Interviewer: The target is a CENP-V/GFA domain-containing protein from Botryosphaeriales: MSSDNLITYRGNCHCGQVKFTAALRDIRTYPIIRCNCSICTKNGYLLVYPKRENVKFISGEDSLSDYLFATKTKPHRFCRNCGTSILIDFEKADVEALRSIFAVNLRTFVDIEDVMNELQFRDVDGKSKCNPPYQVPF

The starting minibinder is: QDEEYDEMVELLIDILEEVLEKNGGNGSFFTNGSNPSSGNISWIIQLAKKIFEDIDDDDFDDEEDEEELEDELITLLHYLASQ

Predicted structure:
């Protein structure tokens, strides 16, 4: 049943309405993205990129709401009840090959706090790459 | 190890090839005076070309090189995803 080299991770939003699994290789060997751009900073994203077919919602997919900005082609999906950011969906991305993956917020994985210091983070300077730069809305 | 490398690399190479194809990346593609702050697509294409050149290097054949390749490809993936 399981694929070679894949581990099934469980994730949930804080209130529990959204529950899912993501099959990835061992996240301790995965270069996890930690970006300093505005949306990643505000949502607290630590990102992994499973294939779409390797993510299964157990329950509560219909509890997700979408946040769209910039090109509005990459919904940031979050639990509408508790606000937990779950994933970014690339189904409508201009690059067709990108449509086969999700960006999943690793912070939603069950017991992730117990292994956080074993993970390998790739710090990405997305702030300097944004065009146009994020405008503070005051 | 080799199977893990092949699966991730294959996916990321498919993504790279599509990005290059859609932006005329047949080996004649060059940055047309793009400002890095003004052209996210141009910057991404430059990174993709650098990654392909690193893969073709004759010295690219040990485990540390493979880990560095994966890091570069996932970073490229993130930049593509944040457009």
């Amino acid at each position: 049943m399981s694929s070679d080299n894949l581990i099934t991770y469980r994730g949930n939003c804080h209130c529990g309405q959204v529950k899912f699994t993501a099959a990835l290789r061992d996240i301790r060997t995965y270069p996890i993205i930690r970006c300093n751009c505005s949306i990643c900073t505000k949502n607290g994203y630590l990102l992994v990129y499973p294939k779409r077919e390797n993510v299964k919602f157990i329950s509560g997919e219909d509890s997700l709401s979408d946040y769209l900005f910039a090109t509005k082609t990459k919904p940031h999906r979050f639990c509408r009840n508790c606000g937990t950011s779950i994933l970014i969906d690339f189904e409508k991305a201009d690059v067709e090959a990108l449509r086969s993956i999700f960006a999943v917020n690793l912070r939603t994985f069950v017991d992730i706090e117990d292994v956080m210091n074993e993970l390998q983070f790739r710090d990405v300077d997305g702030k300097s790459k944004c065009n146009p730069p994020y405008q503070v809305p005051f | 190890q080799d199977e893990e490398y092949d699966e991730m690399v294959e996916l990321l190479i498919d993504i790279l090839e599509e990005v290059l194809e859609k932006n005329g990346g047949n080996g004649s593609f060059f940055t047309n005076g793009s400002n890095p702050s003004s052209g996210n697509i141009s910057w991404i294409i430059q990174l993709a070309k650098k990654i392909f050149e690193d893969i073709d290097d004759d010295d690219f054949d040990d485990e540390e090189d493979e880990e560095e390749l994966e890091d570069e490809l996932i970073t490229l993936l993130h930049y593509l995803a944040s457009q």

Designer: Every structure and binding effect here is computed, not measured.

Interviewer: The first candidate mutates the binder from E to D at position 7 and S to V at position 82. Does it or the start bind more strongly?

Designer: The candidate is predicted to, and becomes the incumbent. The start has no reliable placement, whereas now V82 rests against target C37 and D7 grazes target S2 and K51. Valine's nonpolar surface may help, but either mutation could be responsible.

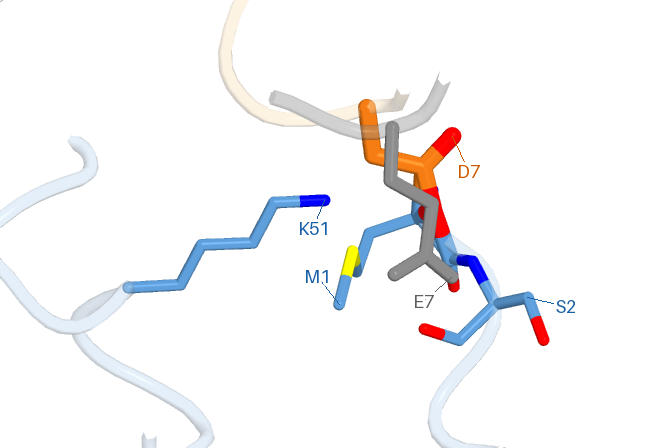
E to D at position 7, old side chain gray and new orange, with target M1, S2 and K51 in blue. Each close-up shows one of several predicted models, with close polar atoms joined by dashes; some don't hold up in repeat predictions, and the text doesn't count them.

Interviewer: Do Y to R at position 5 and D to L at position 71 tighten or loosen the modelled complex?

Designer: They tighten it, and both stay. Position 71 trades a salt bridge with target R122 for packing, plausibly along arginine's nonpolar stem. Y5 had no stable contact, while R5 sits near the like-charged target R25. Binder E4 now packs against that arginine, and binder Q83 hydrogen-bonds to target N131's backbone.

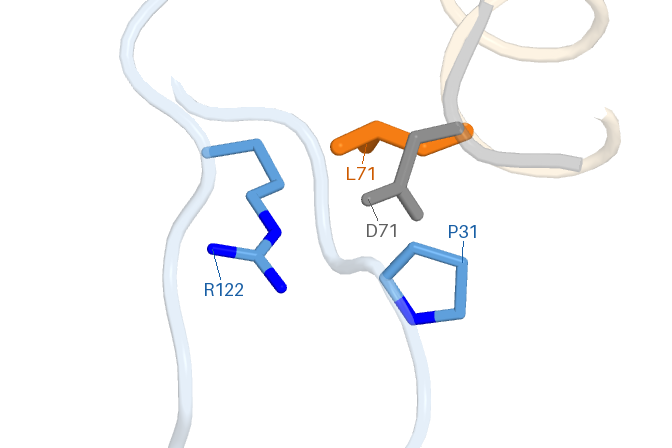
D to L at position 71, with target P31 and R122.

Interviewer: I'm tempted to drop L to G at position 11 with H to V at position 78. Would I miss a better binder?

Designer: No, predicted binding falls sharply, and the binder has no dependable pose. L11 lay against target I101, while H78 touched target I33 and C35 and hydrogen-bonded to Y49. Glycine has no side chain to pack, and valine cannot make that bond.

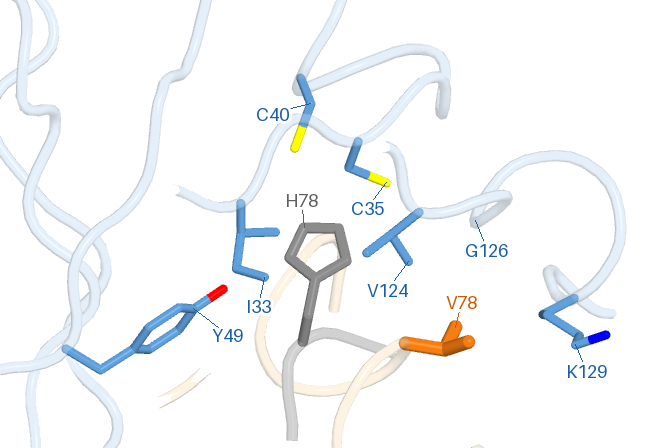
H to V at position 78, with target I33, C35 and Y49.

Interviewer: True or false: R to L at position 5 with D to N at position 7 costs binding.

Designer: True, by prediction. L5 removes the like-charge pairing with target R25 but hardly reaches it, and N7 loses D7's hydrogen bond to target S2. Charged aspartate may be the better acceptor there.

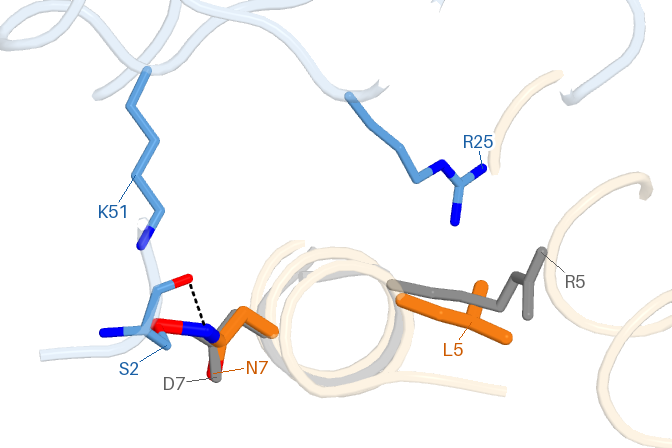
D to N at position 7 and R to L at position 5, with target S2, R25 and K51.

Interviewer: Rank M to K at position 8 plus N to E at position 35 against the incumbent.

Designer: The incumbent is predicted to be far stronger. M8 skimmed target Y49, and K8 hydrogen-bonds to its backbone, but binder Q83 loses its bond to target N131. Position 35 makes no lasting contact either way. Placing a charge beside an aromatic surface may cost more than the new bond repays.

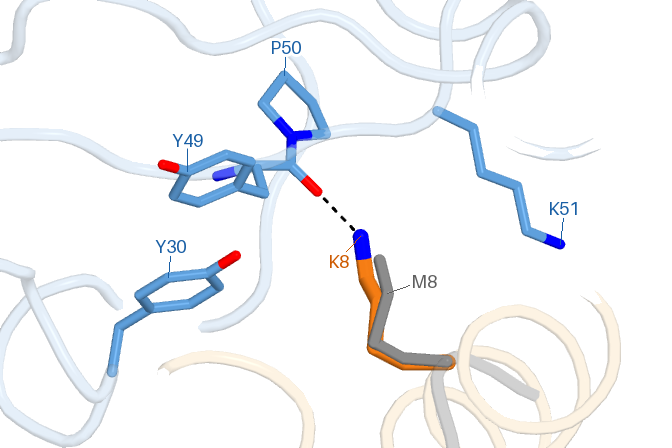
M to K at position 8, with target Y30, Y49 and K51.

Interviewer: Do E to R at position 18 and W to F at position 43 tighten or loosen the complex?

Designer: They loosen it greatly in the model, leaving no trustworthy placement. E18 hydrogen-bonded to the backbone of target E96 and A97, and W43 to that of target K129. Arginine cannot stand in for glutamate as an acceptor, and phenylalanine lacks tryptophan's donor, so either loss could matter.

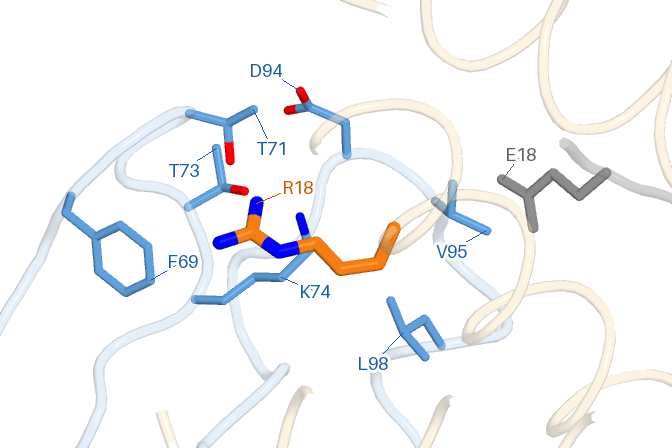
E to R at position 18, overlaid on the earlier pose, with target K74, D94, V95 and L98.

Interviewer: Would dropping E to Y at position 4 with Y to W at position 79 mean missing a better binder?

Designer: No, computed binding declines. Y4 retains packing with target L6 and R25, and W79 adds target C35 and G126 to V124 and K129. But binder W43 and Q83 lose their hydrogen bonds to target K129 and N131, perhaps displaced by the larger ring.

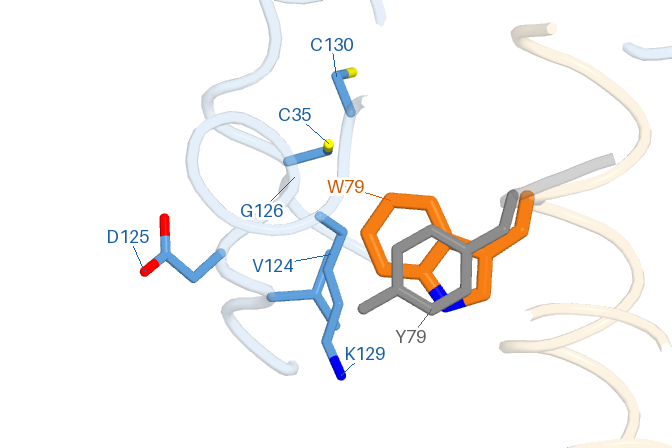
Y to W at position 79, with target C35, V124, G126 and K129.

Interviewer: True or false: V to A at position 19 with T to L at position 31 costs binding.

Designer: False, predicted binding improves, and both carry forward. Position 19 eases away from target V95, and position 31, previously unengaged, merely brushes target K129 and N131. However, the backbones of binder S28 and F30 now hydrogen-bond to target N131, and that of binder N32 to target K129. This loop pairing seems to outweigh the hydrogen bonds lost by binder D7 and W43.

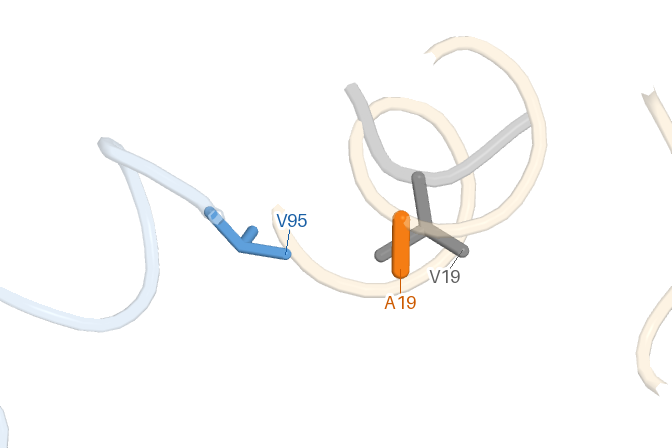
V to A at position 19, with target V95.

Interviewer: Which binds more strongly, the incumbent or I to L at position 74 with Y to F at position 79?

Designer: They look equivalent in the predictions, so the incumbent stays. L74 meets target P31, I33 and Y49 more lightly than I74 did. F79 keeps tyrosine's contacts with target V124, G126, K129 and C130, suggesting the hydroxyl is dispensable.

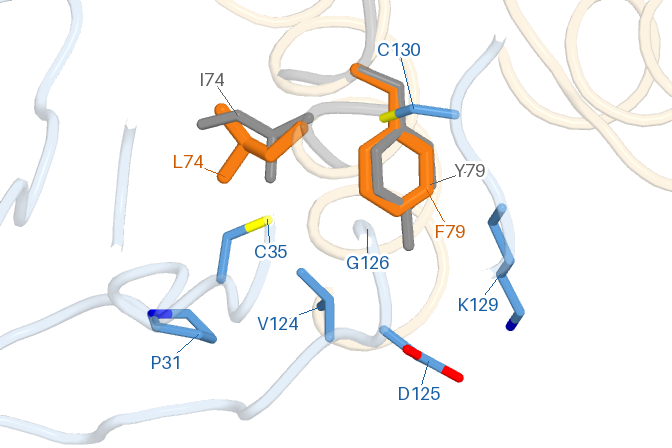
Y to F at position 79 and I to L at position 74, with target P31, V124 and K129.

Interviewer: Is the modelled complex tighter or looser with K to A at position 22 and L to R at position 31?

Designer: Much looser. Alanine cannot make K22's hydrogen bond to target D94's backbone. R31 loses leucine's light touch on target K129 and N131, and the binder loop's backbone bonds to them disappear.

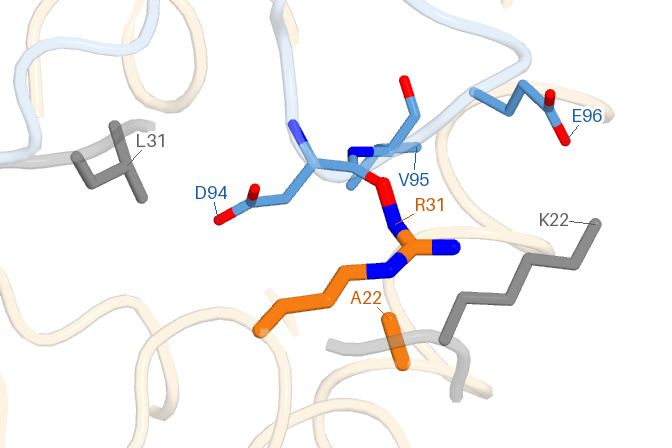
L to R at position 31 and K to A at position 22, the old binder overlaid on the new pose, with target D94, V95 and E96.

Interviewer: Suppose I discard F to H at position 30 with H to Q at position 78. Am I missing an improvement?

Designer: No, binding is expected to weaken. Q78 preserves histidine's contacts, including the hydrogen bond to target Y49. But binder positions 28, 30 and 32 lose their backbone bonds to target N131 and K129, which may explain the decline.

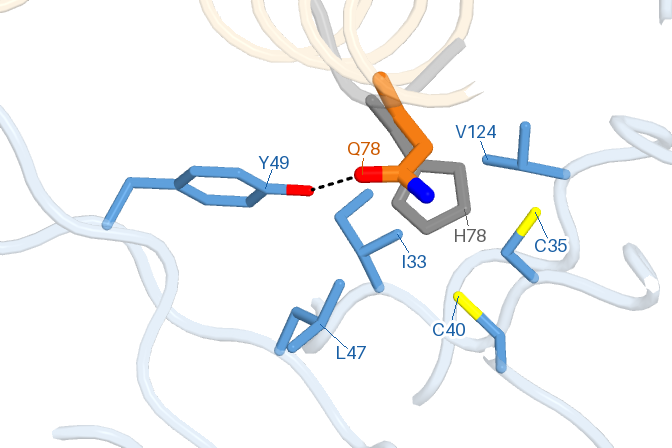
H to Q at position 78, with target I33, C35, Y49 and V124.

Interviewer: True or false: L to T at position 11 with L to R at position 31 sacrifices binding.

Designer: True, and the predicted loss is large. T11, like leucine, only skims target S100 and I101. R31 again finds no stable partner and the loop's backbone bonds vanish. That repetition casts suspicion on arginine, though it never appears alone.

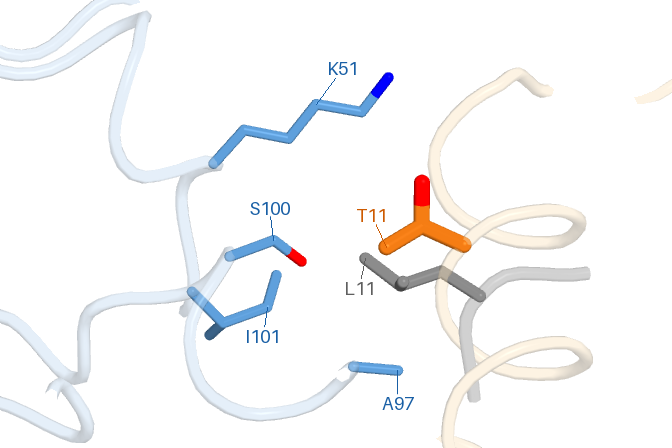
L to T at position 11, with target K51, A97, S100 and I101.

Interviewer: How does M to F at position 8 with Y to F at position 79 rank against the incumbent?

Designer: It is predicted to be stronger, and takes over. Where M8 only grazed target Y49, F8 packs against both Y30 and Y49, while position 79 keeps its contacts. Added aromatic packing is a plausible reason, since the earlier F79 candidate made little difference, but F8 is not isolated.

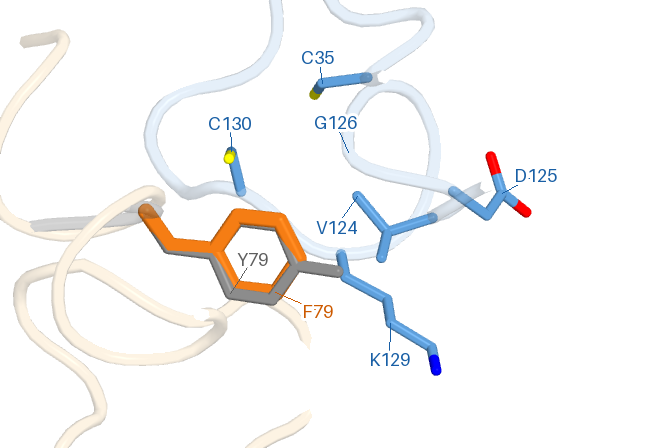
Y to F at position 79, with target V124, G126, K129 and C130.

Interviewer: Do E to D at position 18 and F to Y at position 29 tighten or loosen the modelled complex?

Designer: They loosen it. D18 keeps the bonds to the backbone of target E96 and A97. Position 29 goes from brushing target N131 to hydrogen-bonding with target D94, but binder K22 loses its bond there, and binder F30 its backbone pairing. The exchange appears unprofitable.

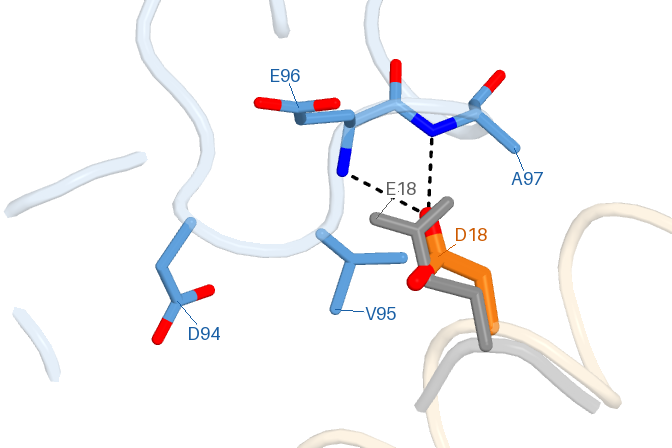
E to D at position 18, with target D94, V95, E96 and A97.

Interviewer: Would I overlook a better binder by skipping S to I at position 28 with F to L at position 79?

Designer: No, predicted binding drops. I28 loses serine's backbone bond to target N131. L79 keeps target K129 but gives up V124, G126 and C130, suggesting leucine cannot span that surface as a ring does.

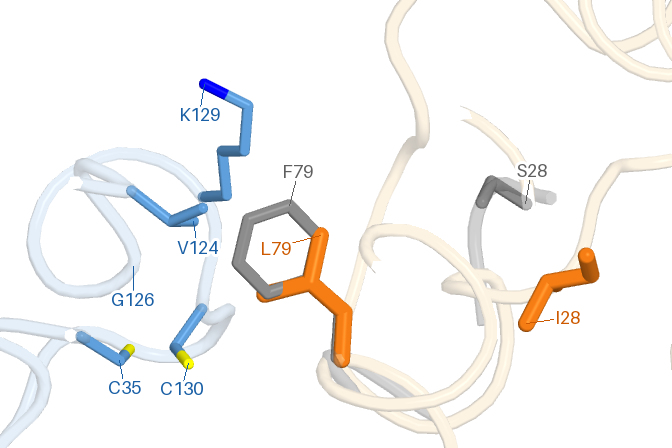
F to L at position 79 and S to I at position 28, with target V124, G126, K129 and C130.

Interviewer: True or false: L to I at position 11 with L to E at position 80 weakens binding.

Designer: True, in the model. Position 11 swaps light contacts around target I101 for packing against K51, and E80 adds a salt bridge to an existing backbone bond with target K74. Yet binder F8 leaves target Y30, and binder S28 and F30 release target N131, which may outweigh those gains.

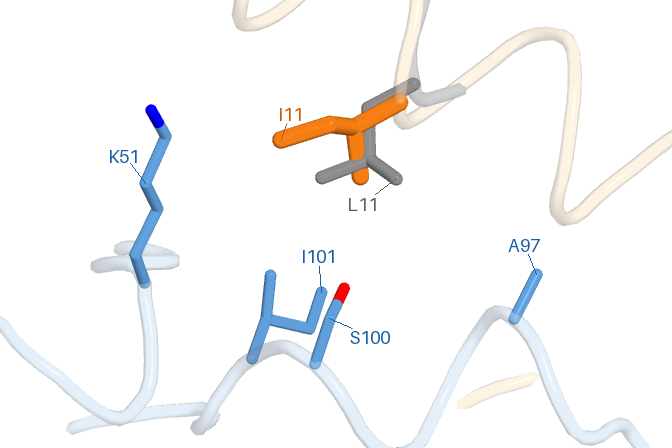
L to I at position 11, with target K51, A97, S100 and I101.

Interviewer: Which is stronger, E to I at position 18 with I to V at position 74, or the incumbent?

Designer: The incumbent, by a wide predicted margin. Nonpolar I18 loses all of glutamate's contacts with target V95, E96 and A97. The shorter V74 holds target I33 but no longer reaches Y30, P31 or Y49. Both could contribute.

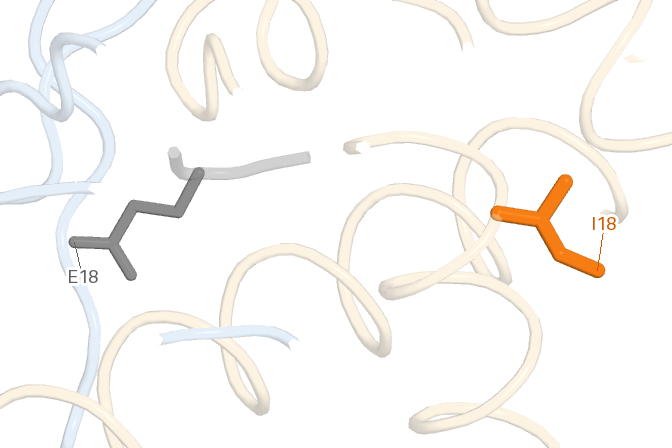
E to I at position 18, the old binder overlaid on the new pose, with no target residue near enough to draw.

Interviewer: Do H to S at position 78 and V to I at position 82 tighten or loosen things?

Designer: The modelled complex becomes far looser. S78 loses histidine's packing and its bond to target Y49. Position 82 shifts from target I39 to C37, C40 and L47, and binder S28 and F30 lose their backbone bonds. Serine may leave a gap, or isoleucine may nudge the helix.

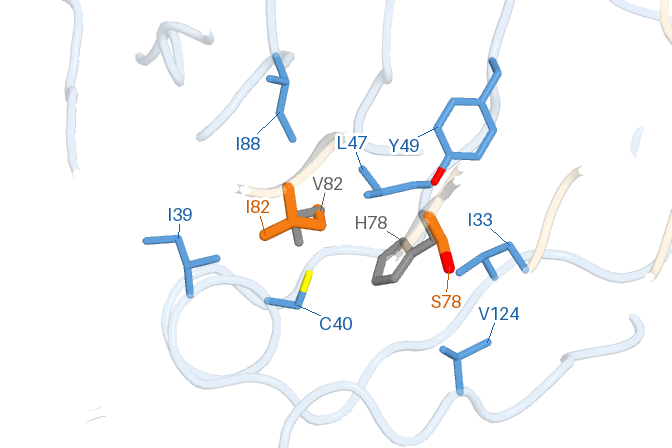
V to I at position 82 and H to S at position 78, with target I33, I39, C40, L47 and Y49.

Interviewer: Which design comes out best overall?

Designer: The one carrying R5, D7, F8, A19, L31, L71, F79 and V82. It has a confidently modelled interface and is predicted to bind far better than the start: QDEERDDFVELLIDILEEALEKNGGNGSFFLNGSNPSSGNISWIIQLAKKIFEDIDDDDFDDEEDEEELELELITLLHFLAVQ

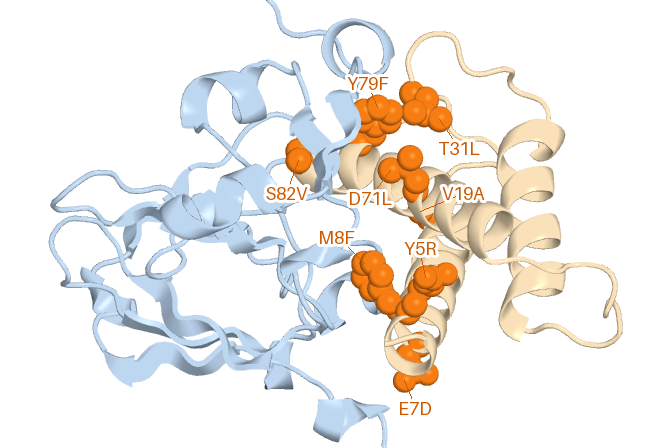
The whole final complex, target pale blue and binder pale orange, with side chains that differ from the start as orange spheres.

Interviewer: What does this target want from a binder?

Designer: Mutations come in pairs, so individual preferences are inferences. On the binder's third helix, the predictions favor L71 against target R122, I74 across target Y30, P31, I33 and Y49, and V82 against target I39. Position 78 suits a side chain like histidine that both packs and hydrogen-bonds to target Y49, and position 79 a phenylalanine-sized ring over target V124 and K129.

On the first helix, they favor aromatic F8 beside the target's tyrosines, with acceptor E18 and donor K22 bonding to the target backbone from D94 to A97. Binder loop positions 28, 30 and 32 should keep their backbone bonds to target N131 and K129.

The predictions disfavor candidates with small residues at 78, lysine at 8, arginine at 31, or arginine or isoleucine at 18. They also warn against accepting a new hydrogen bond or salt bridge at the expense of the loop pairing.